Q: What surface does the binder cover on this target, a bacterial protein of the ThiS family?

A: It covers a largely hydrophobic patch of strands, the neighboring loops with their charged side chains and exposed backbone, and the C-terminal tail. All structures and binding effects discussed here are computed, not measured.

Q: The target sequence is: MEIRFFKPFDEIVGTGSTHLKILKPMPVRDLLKRVESEIPAFKPYVKKEGDEVQNFFAVLVKDGEILKLEDMVKDDDVVKVLPPISGG

The starting design, a helical minibinder, is: QSRLERVLEVFEENPEVRDELMAGIRRRALRKARERGEDTPEGFRRLLAEEERKLVRRYLSIIERTASQ

Structure prediction before any mutation:
């Protein structure tokens, strides 16, 4: 799957996009764990209690929809990452 | 500056994502119009407005969650 980072996330993570191979569909909460593990700069935007993602502070868009933690992503998906508000 | 104004600024700065979201709204409204037997100009317009309100509520809930941490 592809993850595209929009301003300011592209500068925060150091790239405008990354590719992540997933073997089968997974919920957004699991995707976020992989993203923060592979891109430590993203960790401040993922809130966990123990091993469980409780929340996240970004807008994730796929196929014209804003994603929730329980929504599923597939290996052929493109997820766009936006800030929840303009940076001013 | 209101939270709605800041949301609109994000869309202005990222027009390709705004366009994707708008296309998604249209697709869902059309699908629902056909499934519900409301495949008329008025039925589609009504469902389109409903999908827009859902998107706005979803976005605003994320802002509220972020502010409360």
């Amino acid at each position: 799957m592809e993850i595209r980072f929009f301003k300011p996330f592209d500068e925060i993570v150091g790239t405008g996009s990354t590719h992540l191979k997933i073997l089968k569909p997974m919920p957004v909460r699991d995707l976020l764990k992989r993203v923060e593990s592979e891109i430590p700069a993203f960790k401040p935007y993922v809130k966990k209690e123990g091993d469980e993602v409780q929340n996240f502070f970004a807008v994730l868009v796929k196929d014209g929809e804003i994603l929730k933690l329980e929504d599923m992503v597939k290996d052929d998906d493109v997820v766009k990452v936006l800030p929840p508000i303009s940076g001013g | 500056q209101s939270r709605l104004e800041r949301v609109l600024e994000v869309f202005e700065e990222n027009p390709e994502v705004r366009d994707e979201l708008m296309a998604g709204i249209r697709r869902r409204a059309l699908r629902k119009a056909r499934e519900r037997g409301e495949d008329t100009p008025e039925g589609f317009r009504r469902l389109l407005a409903e999908e827009e309100r859902k998107l706005v509520r979803r976005y605003l809930s994320i802002i509220e969650r972020t502010a409360s941490q």

Binder E16, in helix 2, rests against target F6. What does E16->K do?

A: The mutation is computed to be strongly unfavorable, and the variant has no reliable pose. The charge reversal may be responsible, since the target has the basic residues R4 and K80 in this region.

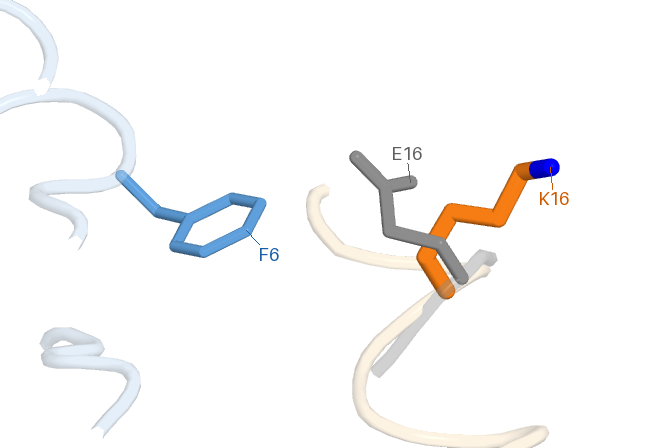
E16->K beside target F6, with the variant laid onto the earlier design's pose; the old side chain is gray, the new one orange and the target's residues blue. Each close-up shows one of several predicted models, with close polar atoms joined by dashes; the text follows the consensus of the predictions, so the two can differ.

Q: R28, also in helix 2, hydrogen-bonds to the backbone of target G64 and lies against E65, forming a salt bridge. What about R28->M?

A: This one is computed to be unfavorable. Methionine only grazes target E65. It has neither the charge nor the hydrogen-bond donors of arginine, which probably explains the loss.

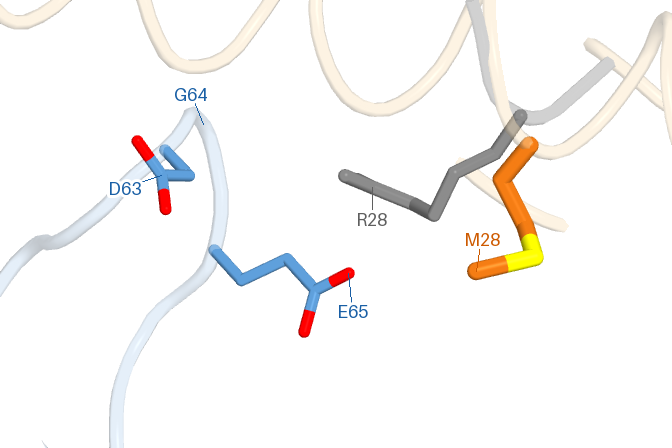
R28->M with target D63, G64 and E65.

Q: V17 in helix 2 nestles among target F6, V61, K80 and L82. How does V17->Y fare?

A: The effect is computed to be highly unfavorable, with no dependable placement of the binder. A likely reason is that the space holding a small valine cannot take a large ring.

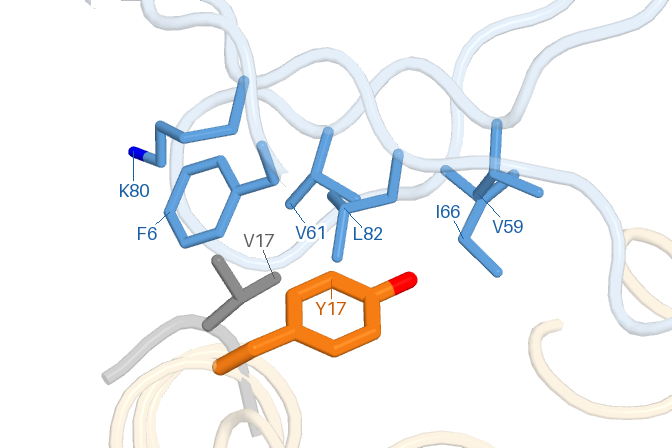
V17->Y among target F6, V59, V61, I66, K80 and L82.

Q: One turn along, L21 touches target V61, G64 and E65. And L21->H?

A: It is computed to be strongly unfavorable. Histidine still touches target V61 and adds a hydrogen bond to the G64 backbone, but binder V17 loses its contact with V61. A polar ring seems a poor substitute for leucine on this hydrophobic patch.

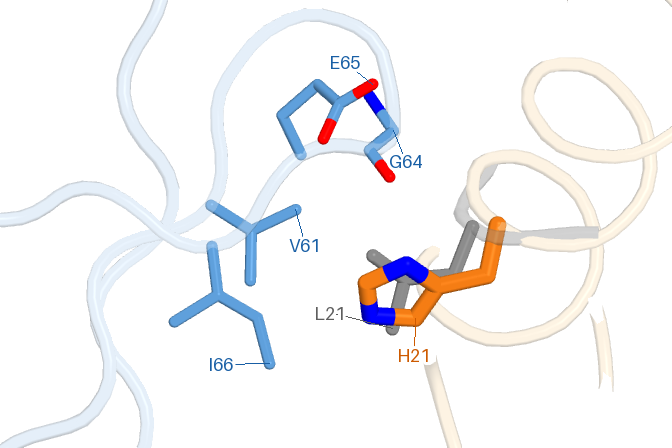
L21->H with target V61, G64, E65 and I66.

Q: N14, in the loop between helices 1 and 2, lies against target F6 and L82. What happens with N14->F?

A: The mutation is computed to be favorable, and this variant becomes the parent sequence. Phenylalanine keeps both neighbors and also reaches target K7 and P83, plausibly because a nonpolar ring covers this surface better than an amide. Contacts shift elsewhere too: binder F11 meets target L82, and binder K54 pairs with target E65.

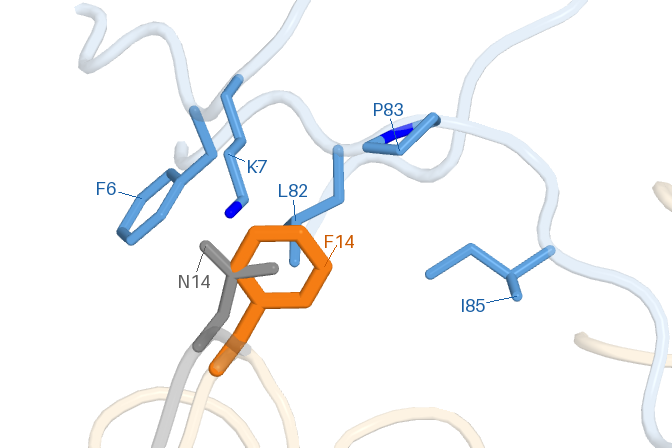
N14->F with target F6, K7, L82, P83 and I85.

Q: In this parent, R58 of helix 3 lies along target E65, I66 and K68, close to the like charge of K68. It forms salt bridges with E65 and D71 and a hydrogen bond to the I66 backbone. What does R58->K give?

A: A result that is computed to be unfavorable. Lysine keeps the contact and hydrogen bond with target I66 but neither salt bridge, and binder K54 loses its pairing with target E65. Arginine's broad guanidinium group can probably engage several partners in a way that a single amine cannot.

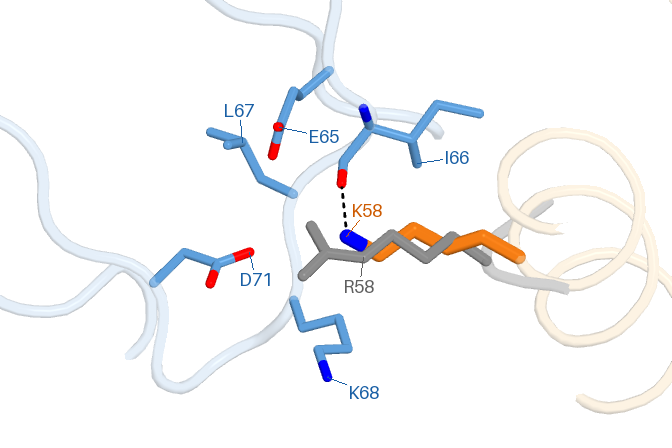
R58->K with target E65, I66, L67, K68 and D71.

Q: Back at R28, which engages target E65 and the G64 backbone, what about R28->E?

A: The swap is computed to be unfavorable. Glutamate makes no lasting contact with the target. It cannot donate the backbone hydrogen bond, and target E65 presumably repels it.

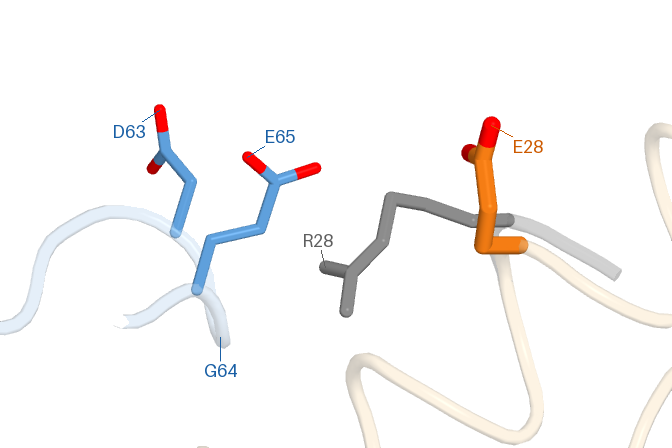
R28->E with target D63, G64 and E65.

Q: And R28->K, replacing the same arginine beside target G64 and E65?

A: That is computed to be strongly unfavorable. Lysine keeps the salt bridge with target E65 but not the hydrogen bond to G64, and binder K54 loses its own bridge to E65. All three replacements give up that backbone bond, suggesting that charge alone is insufficient. The contacts do not clearly explain why lysine fares worst.

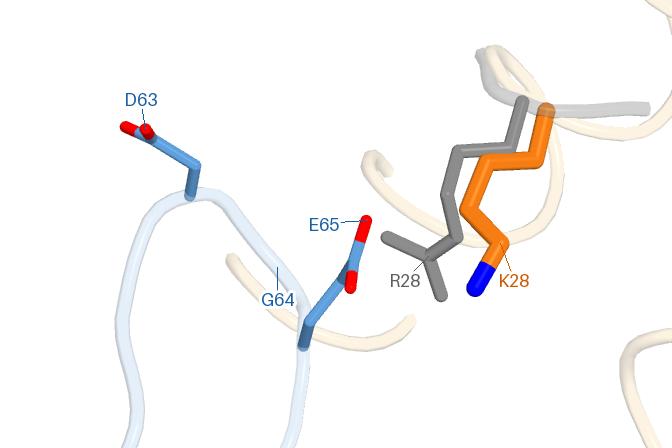
R28->K with target D63, G64 and E65.

Q: R58 bridges target E65 and D71 and bonds to the I66 backbone. How does R58->F compare?

A: It is computed to be markedly unfavorable. The ring lies against target I66, L67 and K68, but the salt bridges and hydrogen bond are gone, and binder I62 leaves target V59. Nonpolar contact apparently cannot replace those polar links.

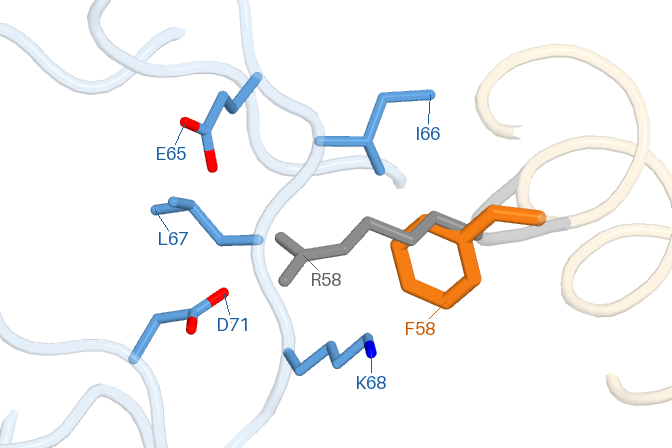
R58->F with target E65, I66, L67, K68 and D71.

Q: Binder Y59, in helix 3, contacts target V59 and I66 and hydrogen-bonds to the I85 backbone. What follows from Y59->V?

A: The change is computed to be about neutral, so the parent sequence stays. Valine only brushes target I66 and I85. Meanwhile binder F11 gains contact with target I85, and binder L21 with target I66, which may compensate.

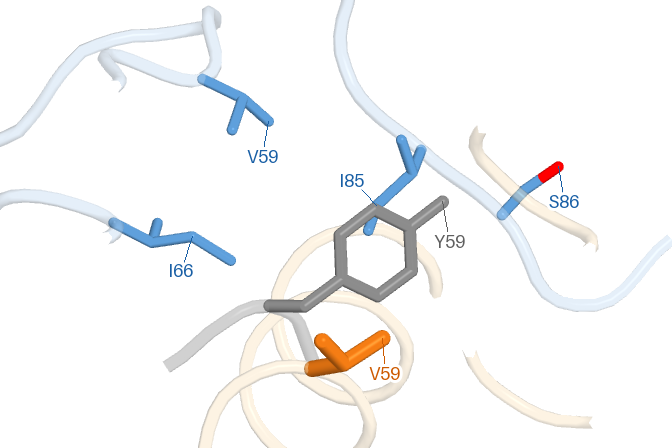
Y59->V with target V59, I66, I85 and S86.

Q: E16 still rests on target F6. What about E16->I?

A: This mutation is computed to be highly unfavorable. Isoleucine touches target F6 too, though binder Y59 loses contact with target V59. Both replacements of E16 remove a negative charge, which may be what matters, but the parent shows no salt bridge here to confirm it.

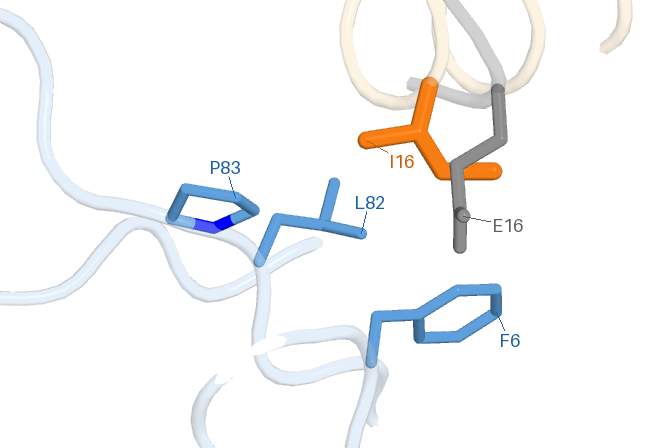
E16->I with target F6, L82 and P83, the old binder laid onto the new pose.

Q: What does L21->I do, where leucine meets target V61, G64 and E65?

A: It is computed to be essentially neutral and is not carried forward. Isoleucine holds on to target V61 and G64, though not E65. Together with the histidine result, this suggests that an aliphatic side chain of this size matters more than its branching.

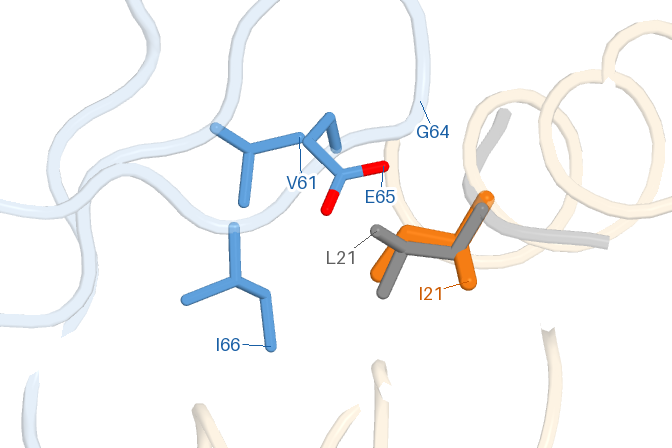
L21->I with target V61, G64, E65 and I66.

Q: L55 in helix 3 leans on target I66. And L55->W?

A: The outcome is computed to be strongly unfavorable. Tryptophan still touches target I66, but binder R58 stops packing against that residue, and binder K54 loses its salt bridge with target E65. The bulky ring probably crowds its neighbors.

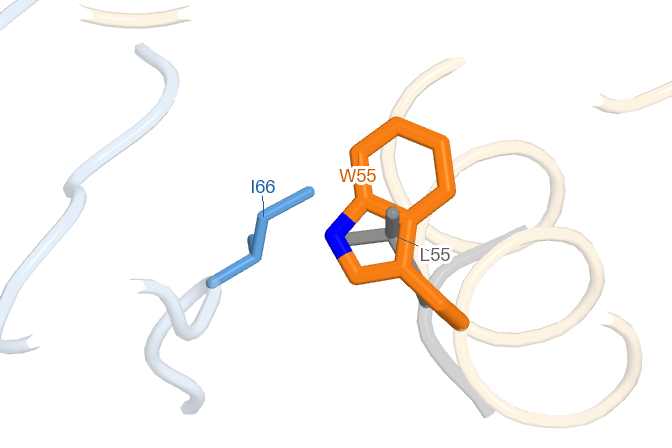
L55->W beside target I66.

Q: F14 covers target F6, K7, L82 and P83. How does F14->L turn out?

A: It is computed to be roughly neutral, and the parent keeps phenylalanine. Leucine touches only target F6, while binder E16 gains salt bridges with target R4 and K80, perhaps offsetting the lost coverage. Hydrophobic character may count for more here than the ring itself.

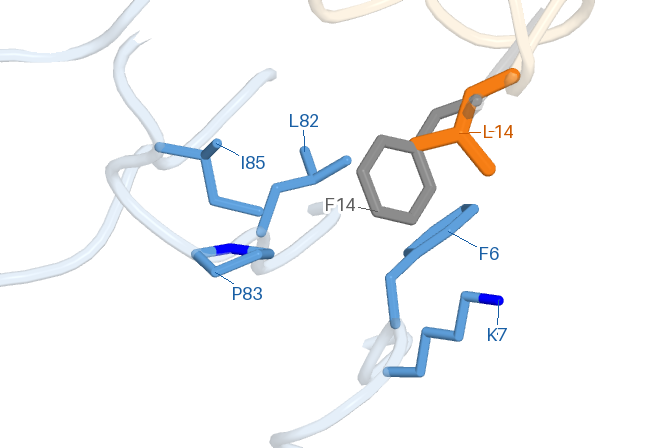
F14->L with target F6, K7, L82, P83 and I85.

Q: V10 in helix 1 only skims the target's tail at I85, S86 and G87. What about V10->S?

A: The mutation is computed to be favorable and joins N14->F in the parent sequence. Serine hydrogen-bonds to the backbone of target I85 and G87 and sits against S86. A small polar side chain likely suits the tail's exposed backbone, to which valine's side chain cannot hydrogen-bond.

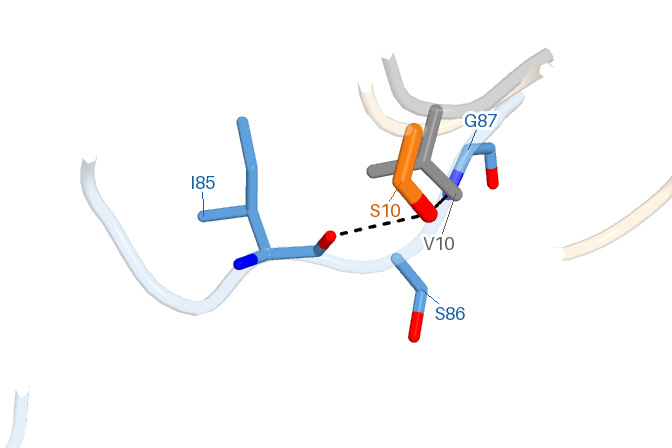
V10->S with target I85, S86 and G87.

Q: In this parent, Y59 still touches target V59 and I66 and bonds to the I85 backbone. What does Y59->H do?

A: It is computed to be unfavorable. Histidine makes only glancing contact with target I66 and I85, and binder S10 loses its hydrogen bond to I85, so tyrosine stays. Valine also gave up tyrosine's contacts without a penalty, so histidine's polarity or the disturbance of S10 may be the cause. The different parents make that comparison uncertain.

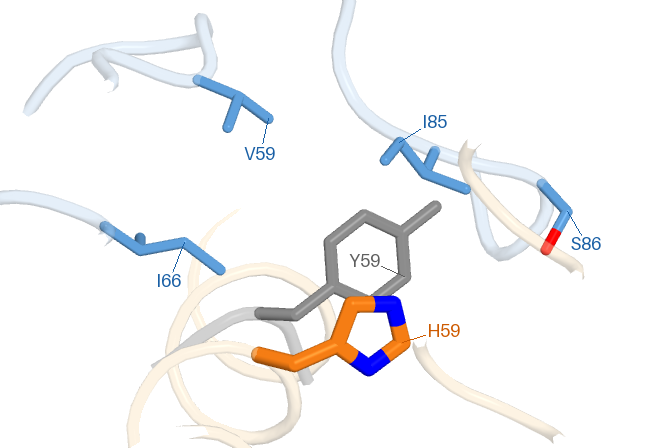
Y59->H with target V59, I66, I85 and S86.

Q: Which design comes out best overall?

A: The one carrying N14->F and V10->S. It is computed to be far more favorable than the start, with a confidently predicted interface. Its sequence is: QSRLERVLESFEEFPEVRDELMAGIRRRALRKARERGEDTPEGFRRLLAEEERKLVRRYLSIIERTASQ

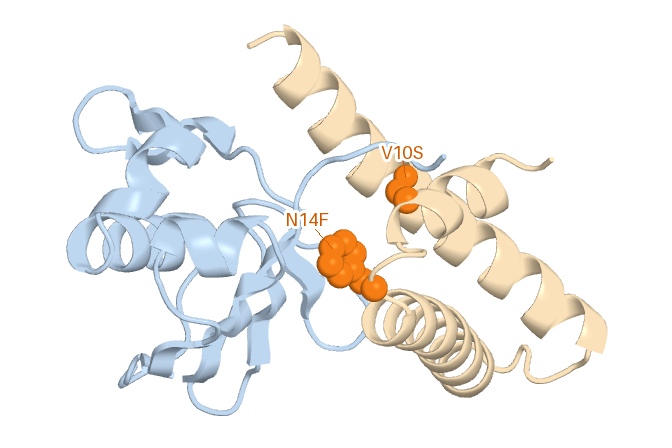
The final complex, with the target pale blue, the binder pale orange and the side chains that differ from the start as orange spheres.

Q: What does this target want from a binder?

A: On the hydrophobic patch around target F6, V61, I66 and L82, the predictions favor nonpolar side chains of fitting size: phenylalanine or leucine at binder position 14, valine at 17, leucine or isoleucine at 21, and leucine at 55. Binder position 59 accepts tyrosine or valine.

At the polar edges, they favor arginine at binder positions 28 and 58, where it pairs with target acids and also bonds to loop backbone. They also favor glutamate at 16 and serine at 10, facing the tail. Binder E20, R27 and R65 make further backbone hydrogen bonds in the model, but their importance is untested.

The predictions argue against large rings at 17 and 55, histidine at 21 and 59, losing the acid at 16, and replacing the arginine at 28 or 58, even with lysine.